# A minibinder against a Dabb family protein

A tryptophan on a β-strand is the only aromatic residue at the site studied here, on a Dabb family protein from *Segeticoccus rhizosphaerae*. Beside the strand lies a helical surface that mixes small nonpolar side chains with threonines, arginines and an aspartate. Structures and binding effects were all predicted by computation, and none was measured.

Target sequence: MTIRHIVLFRLREGVSHDDPRVAEAVAGSAGLRTTVPGGEDWRIGADTSGREVSADFGGVGDFETPAVLRAFLTHPDHVAAADRWTRIAVWTVCDLEIPSR

Starting binder, 90 residues: GELSPEEREDLKEAGELAKLLLRIGAAADASAPSKSPEARRLRREAAEELADARDAFEDVLENSDDPEEIRRAARRLEEKFEYAADFVLN

Co-folded model of the target and the binder:
Amino acid sequence: MTIRHIVLFRLREGVSHDDPRVAEAVAGSAGLRTTVPGGEDWRIGADTSGREVSADFGGVGDFETPAVLRAFLTHPDHVAAADRWTRIAVWTVCDLEIPSR
Amino acid sequence: GELSPEEREDLKEAGELAKLLLRIGAAADASAPSKSPEARRLRREAAEELADARDAFEDVLENSDDPEEIRRAARRLEEKFEYAADFVLN
Repeated sequence: MTIRHIVLFRLREGVSHDDPRVAEAVAGSAGLRTTVPGGEDWRIGADTSGREVSADFGGVGDFETPAVLRAFLTHPDHVAAADRWTRIAVWTVCDLEIPSR
Repeated sequence: GELSPEEREDLKEAGELAKLLLRIGAAADASAPSKSPEARRLRREAAEELADARDAFEDVLENSDDPEEIRRAARRLEEKFEYAADFVLN
């Protein structure tokens, strides 16, 4: 059962997009696709729409099974990345079941 | 058997990961309420159990001469970490 893991980040009040901590958090999350087995489909990017309802950043990845997703989430690199985000943002998650390839 | 230097370093990393997960959970409680009172209670209970397991593990790692006691504390820490992750990282 393939899981599409979706994360939306909204920067906390007072945190500028130019804050060095933002670039660090984005880079740490972007690197997970190369350092965490099973996370090769993981991608993160900035919102391009600029609408009021938009989050500031979004990440998405397809994980072969719920167990592979769980291993990704508990991997030390991911935990460190999540810790960086907690200082500058709030986030919300939605995990979808999709057909396996 | 005795703890190798490599095994001891891996155990220290486990303690540090538990510390990070507890910090992430505390930030989530402060800014993003759980979907229900029960979910919030379970998350707090899981965090408390993880914190207790981490404190016990750190005490044993610092003060015990018995490798098997240390390994048992580490397995309990890992168990509580895995459980808490369901409520913090998802």

In the starting model, binder helix 1 lay along target P76, V79, A82, D83 and T86, while helix 3 met target R70, L73 and T74. A script chose the substitutions, and each step was compared with the parent sequence, the best design up to that point.

## The binder's C-terminus and the target's helical surface

The first step, N90->D in the binder's terminal loop, left predicted binding essentially unchanged. The asparagine had only brushed target L73, V93 and D95. The aspartate brought a negative charge near target D95, but any repulsion appeared to matter little. The parent sequence was retained.

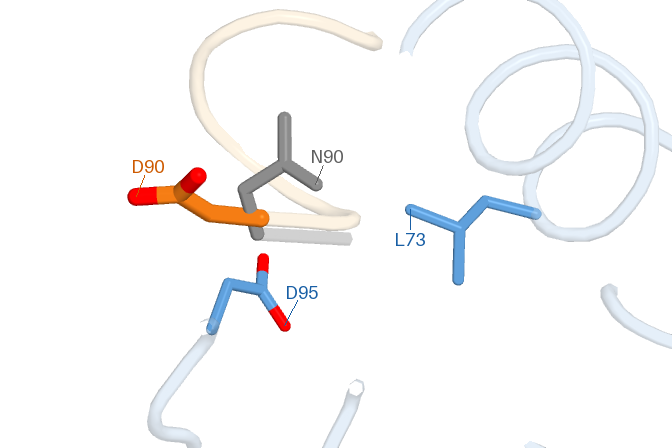
Binder N90->D near target L73 and D95, with the old side chain in gray, the new one in orange and target residues in blue. The close-ups each come from a single predicted structure, whose polar contacts are dashed; the discussion ignores those that don't recur across predictions.

R23->V, in helix 1, was predicted to destabilize the complex severely. The arginine had formed a salt bridge with target D83, despite lying near the like charge of target R87. The variant could not be docked reliably, so the cause was uncertain, although valine cannot hydrogen-bond to a carboxylate and is less suited to a helix.

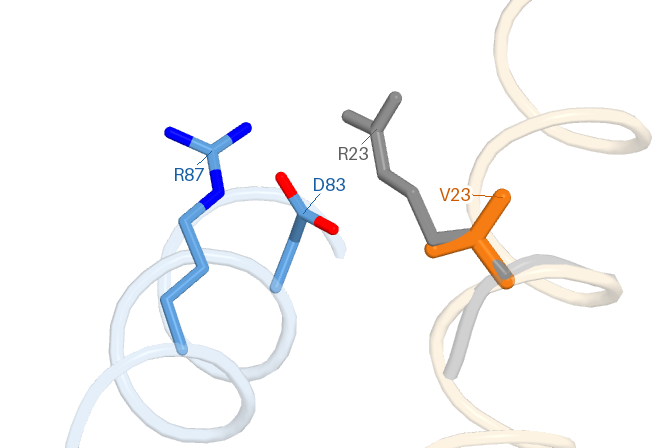
R23->V beside target D83 and R87, with the variant superimposed on the earlier design's pose.

With F81->L in helix 3, predicted binding was much weaker. The phenylalanine had rested against target T74, and the leucine variant gave no dependable model of the complex. That modest contact hardly explained so large a loss; the ring may also have supported the binder's own fold.

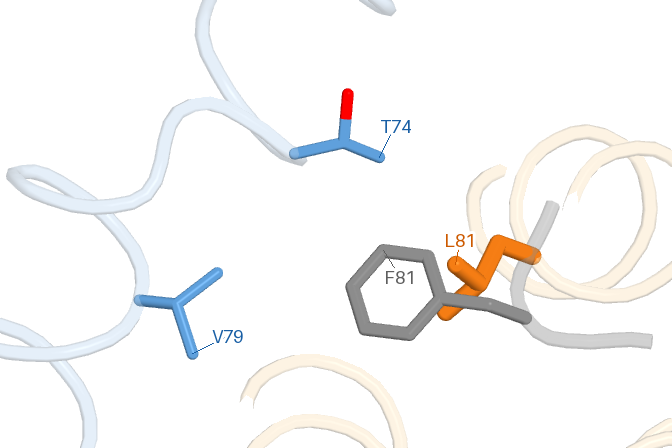
F81->L with target T74 and V79.

N90->L was predicted to be helpful and became the parent sequence. Like the asparagine, the leucine only grazed the target, in this case at L73, W91 and V93, but binder A27 gained contact with target W91. A nonpolar terminal residue plausibly suited these hydrophobic neighbours better than an amide or a carboxylate, though such light contacts explained the gain only in part.

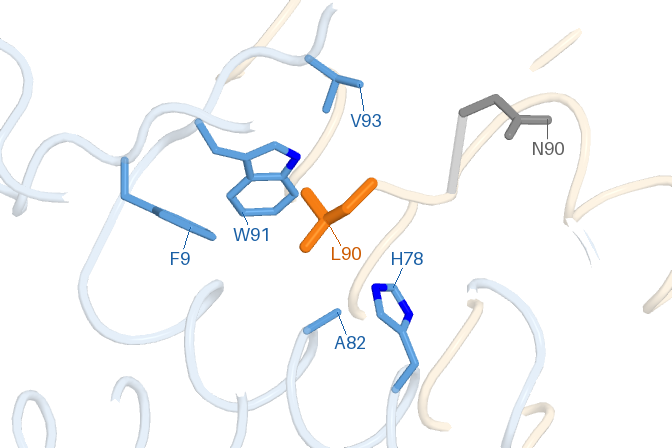
N90->L among target F9, H78, A82, W91 and V93, with the old binder superimposed on the new pose.

## The middle of helix 1

I24->R was expected to hurt binding badly. The isoleucine had been seated among target V79, A82, D83 and T86, and with arginine no trustworthy arrangement emerged. Although D83 offered an opposite charge, this closely fitted, partly nonpolar patch probably could not accommodate a long, charged side chain.

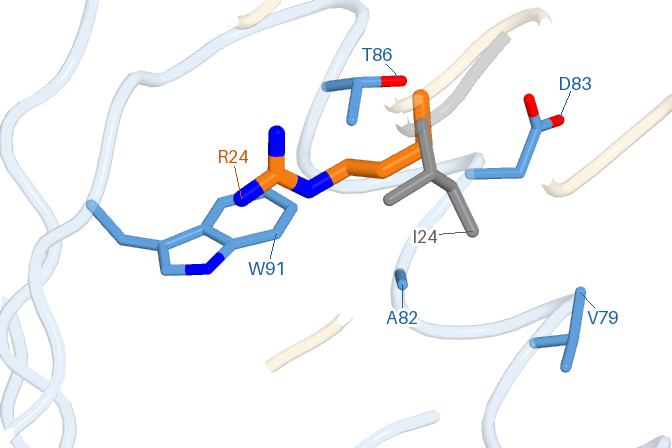
I24->R with target V79, A82, D83, T86 and W91.

Predicted binding was weaker after R23->Q. Glutamine replaced the salt bridge to target D83 with a hydrogen bond, and binder A27 lost its contact with target W91. Keeping a polar link to D83 may explain why the penalty was smaller than with valine.

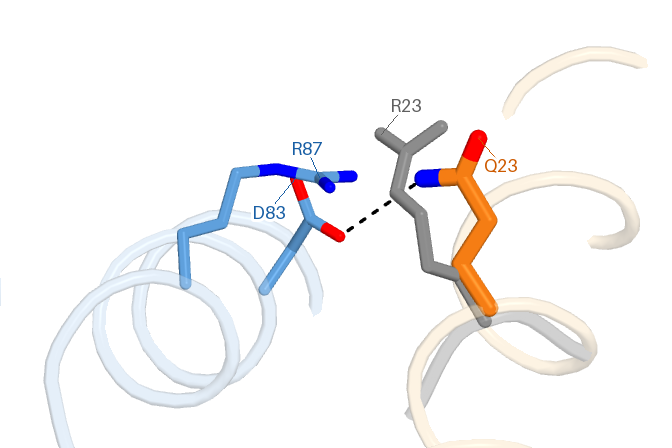
R23->Q beside target D83 and R87.

The combination of R23->K, A27->M and L89->M was predicted to be very harmful. In the parent sequence, R23 had paired with target D83, A27 had lain against target T86 and W91, and L89 had covered target L73 and T74. The variant could not be placed with confidence. Lysine preserved the charge and methionine could have crowded the alanine's space, but no single substitution could be blamed.

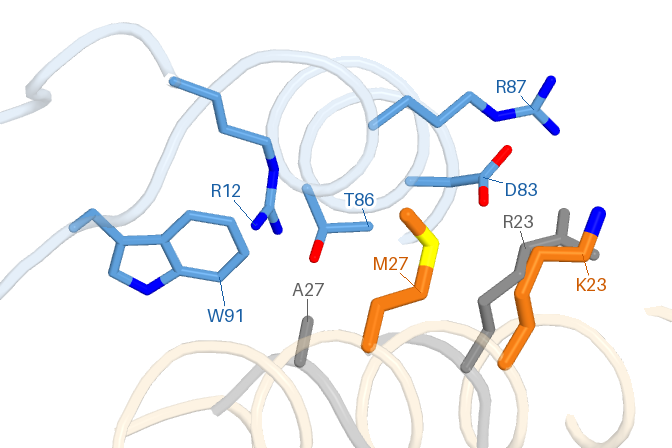
A27->M and R23->K with target R12, D83, T86, R87 and W91.

## The target strand and the adjoining helix

S31->Q, in helix 1, was predicted to stabilize the complex and was carried forward. Serine had touched target W91 and hydrogen-bonded to its backbone. Glutamine kept both interactions and also reached target V90. Its longer side chain apparently covered more of the strand while still offering a polar group to the backbone.

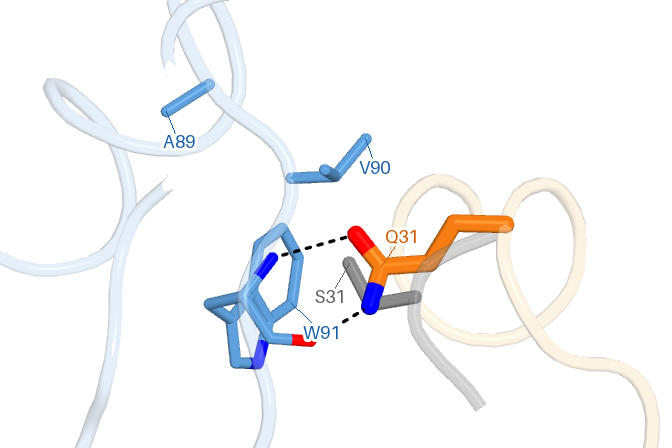
S31->Q beside target A89, V90 and W91.

For I24->M, predicted binding was far weaker. Methionine still met target V79 and A82 but lost the isoleucine's contacts with D83 and T86, and binder A27 separated from target W91. Together with the arginine result, this suggested that the patch favored a compact, branched shape, and that hydrophobicity alone was insufficient.

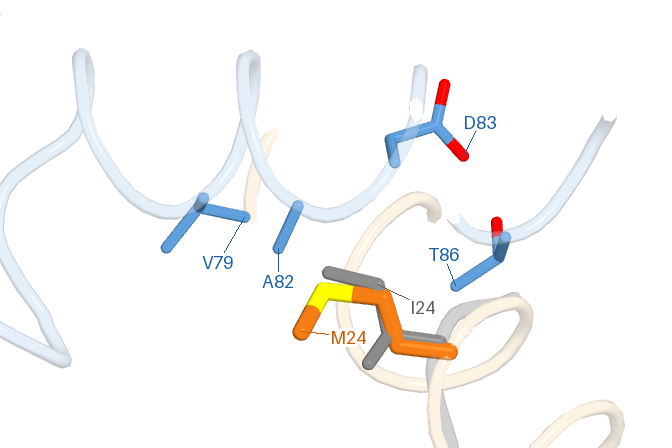
I24->M with target V79, A82, D83 and T86.

Q31->P was predicted to destabilize the complex strongly. Proline still touched target W91 but lost the hydrogen bond to its backbone and the contact with V90. Binder D29 gained a salt bridge to target R12 and contact with V90, and binder A30 met W91, while binder I24 left V79 and T86 and binder A27 left W91. Proline cannot donate a hydrogen bond and tends to distort helices, so it probably shifted helix 1 on the target.

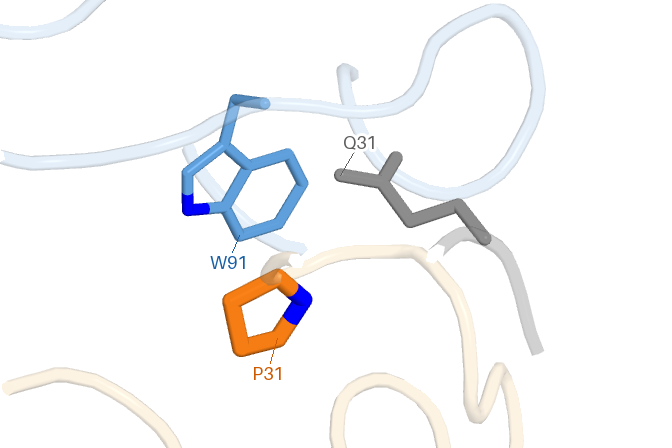
Q31->P beside target W91, with the old binder superimposed on the new pose.

Made together, Q31->L, D86->A and L90->M were expected to hurt considerably. Leucine kept the contacts with target V90 and W91 but could not hydrogen-bond as glutamine had. Both binder salt bridges to target R70, from D86 and E82, disappeared, as did the backbone hydrogen bond from E82 and the contact between binder L20 and target A80. M90 settled against target F9, A82, W85 and W91, with backbone hydrogen bonds to target H5 and H78. These additions evidently did not offset the losses, whose separate costs remained unknown.

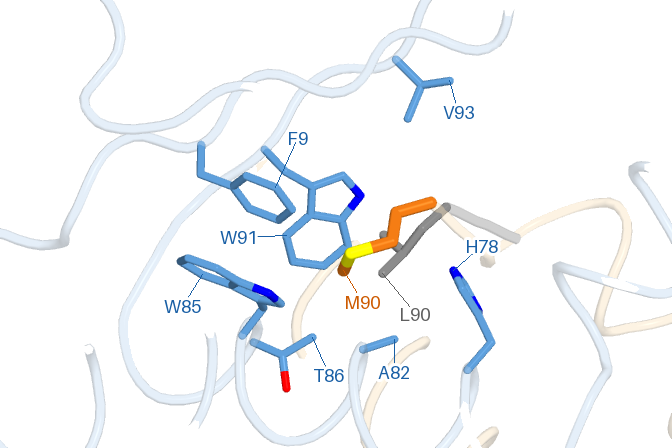
L90->M among target F9, H78, A82, W85, T86, W91 and V93.

R23->N, A27->N and A28->P together made predicted binding much weaker. N23 only skimmed target D83 and R87. N27 exchanged the alanine's contacts with target T86 and W91 for hydrogen bonds to target R12 and the T86 backbone, and P28 lost the alanine's contact with W91. Binder A30 and A32 formed backbone hydrogen bonds with W91, and A30 met T86, but binder I24 left target V79 and T86, and binder Q31 left target V90. The pattern suggested a displaced helix, without identifying which substitution was responsible.

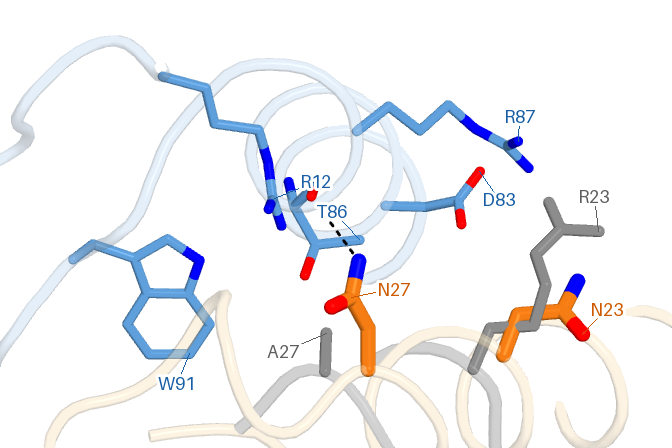
A27->N and R23->N with target R12, D83, T86, R87 and W91.

A27->S alone was predicted to be highly harmful. Serine stayed against target T86 and hydrogen-bonded to it and to target R12, but lost contact with target W91. Binder A28 also left W91, while binder I24 traded T86 for W91. Since even an added hydroxyl was poorly tolerated, this position seemed to favor a small nonpolar side chain, consistent with the variants containing methionine or asparagine.

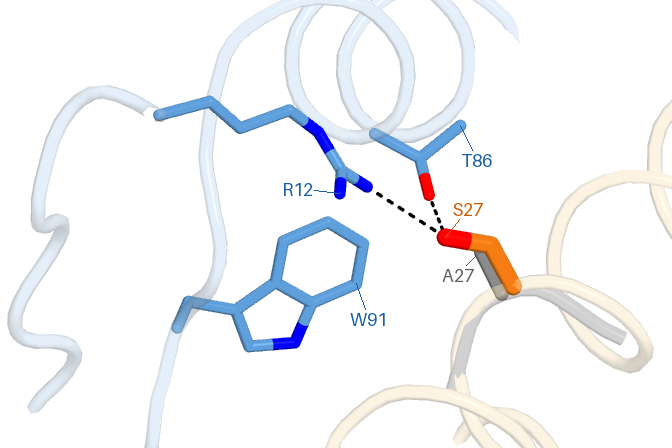
A27->S with target R12, T86 and W91.

## The surroundings of target D83 and R70

With L3->F, L20->H and A32->G, predicted binding was stronger, and all three substitutions entered the parent sequence. Binder loop positions 3 and 32 had no persistent contact with the target before or after. Histidine kept the leucine's contacts with target V79, A80 and D83 and added a hydrogen bond to D83, against which binder R23 now also rested. A polar ring suited this boundary between nonpolar and acidic surface, but its contribution was not isolated.

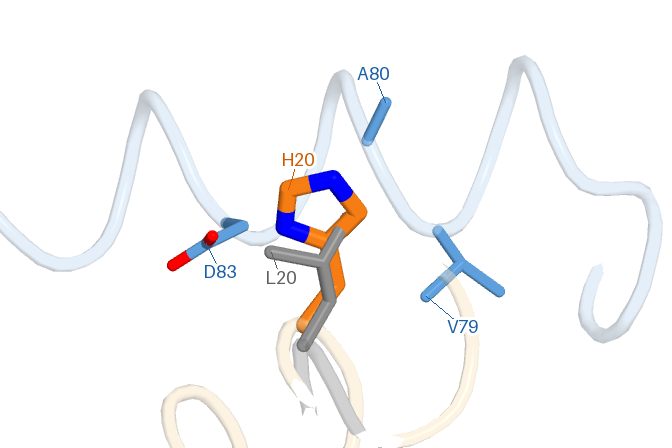
L20->H with target V79, A80 and D83.

A28->S, E82->R and A85->M were jointly predicted to destabilize the complex greatly. S28 lost contact with target W91, and R82 lost the glutamate's salt bridge and backbone hydrogen bond to target R70. M85 met target T74 more fully than alanine had, but binder I24, Q31 and L90 lost contact with target T86, W91 and L73, respectively. Charge reversal opposite R70 was a plausible cause, though the other substitutions could also have contributed.

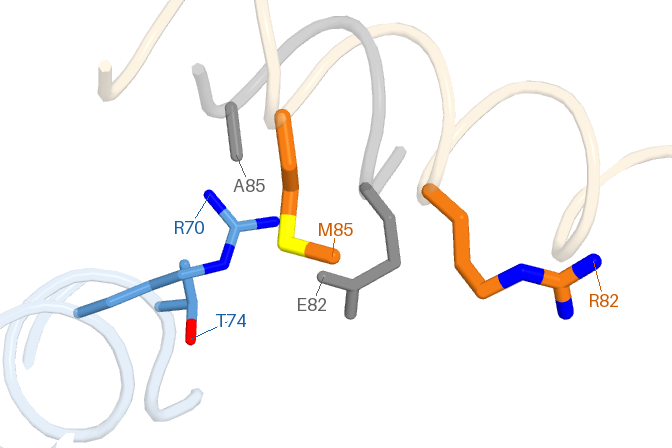
A85->M and E82->R beside target R70 and T74.

The reversion L90->N was expected to hurt substantially. In this parent sequence the leucine lay against target R70 and L73, whereas asparagine merely grazed L73. Binder A27 and A28 lost contact with target W91, and binder Q31 lost its hydrogen bond to that residue's backbone. As with the earlier N90->L substitution, the terminal leucine appeared to influence how helix 1 sat against the tryptophan.

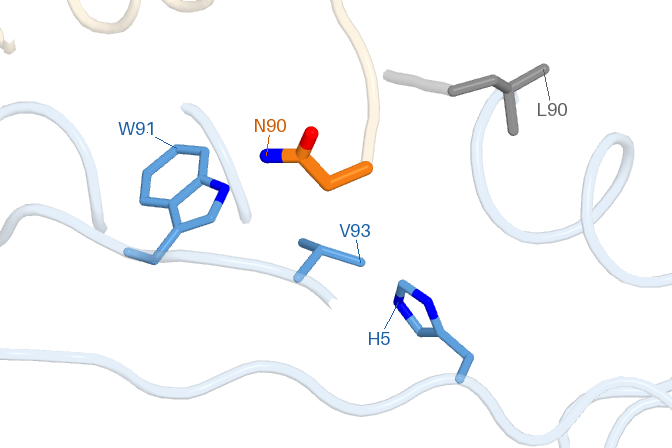
L90->N with target H5, W91 and V93, with the old binder superimposed on the new pose.

The set H20->Y, R23->N and D86->H was predicted to be harmless, with no clear gain, and the parent sequence was kept. Tyrosine covered target V79, A80 and D83 without the histidine's hydrogen bond, while N23 hydrogen-bonded to D83 in place of the salt bridge. H86 lost the salt bridge to target R70, and binder E82 lost its backbone hydrogen bond there. Binder A28 and Q31 also lost packing against target W91. The contacts did not explain this tolerance, but neither R23 nor D86 was indispensable in this combination.

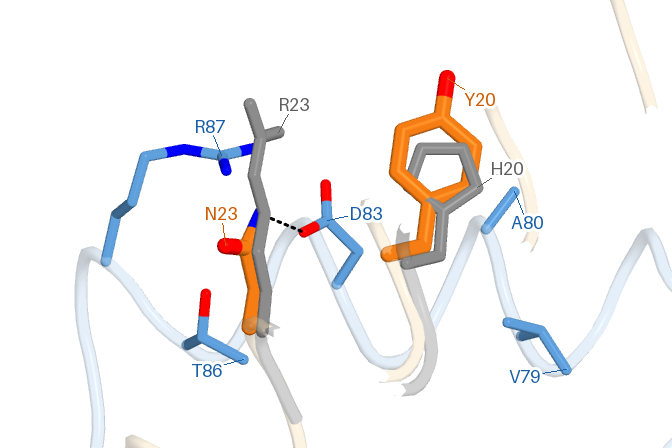
H20->Y and R23->N with target V79, A80, D83, T86 and R87.

## What the site favored

The best design carried L3->F, L20->H, S31->Q, A32->G and N90->L. Its interface was modelled with confidence, and its predicted binding was far stronger than that of the starting binder.

Final binder: GEFSPEEREDLKEAGELAKHLLRIGAAADAQGPSKSPEARRLRREAAEELADARDAFEDVLENSDDPEEIRRAARRLEEKFEYAADFVLL

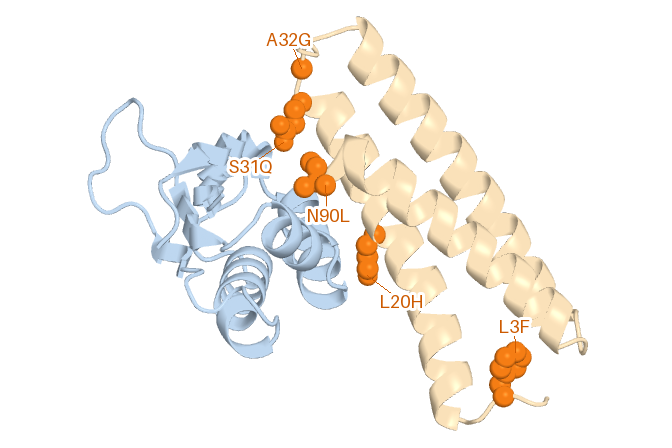
The whole final complex, with the target in pale blue, the binder in pale orange and side chains differing from the start as orange spheres.

The predictions favored a closely fitted helix 1: a branched isoleucine at binder position 24 against target V79, A82, D83 and T86, alanines at 27 and 28 against target W91, and glutamine at 31 to cover V90 and hydrogen-bond to the W91 backbone. Binder L17 covered target P76 and V79, but was never varied. Target D83 was best served by a polar partner at binder position 23, with arginine preferred in single substitutions, and by a ring at position 20, although neither histidine nor tyrosine was tested alone.

At the binder's other end, the predictions favored leucine at 90 and retention of F81, even though the latter was not among the final contacts. Binder L89 covered target L73 and T74, while acidic residues at binder positions 82 and 86 complemented target R70, the aspartate being replaceable in one combination.

The changes to avoid were long side chains at binder position 24, polar ones at 27, valine at 23 and proline at 31, and probably also proline at 28 and a positive charge facing target R70. New hydrogen bonds or salt bridges did not rescue predicted binding in variants that loosened the fit of binder I24 and A27.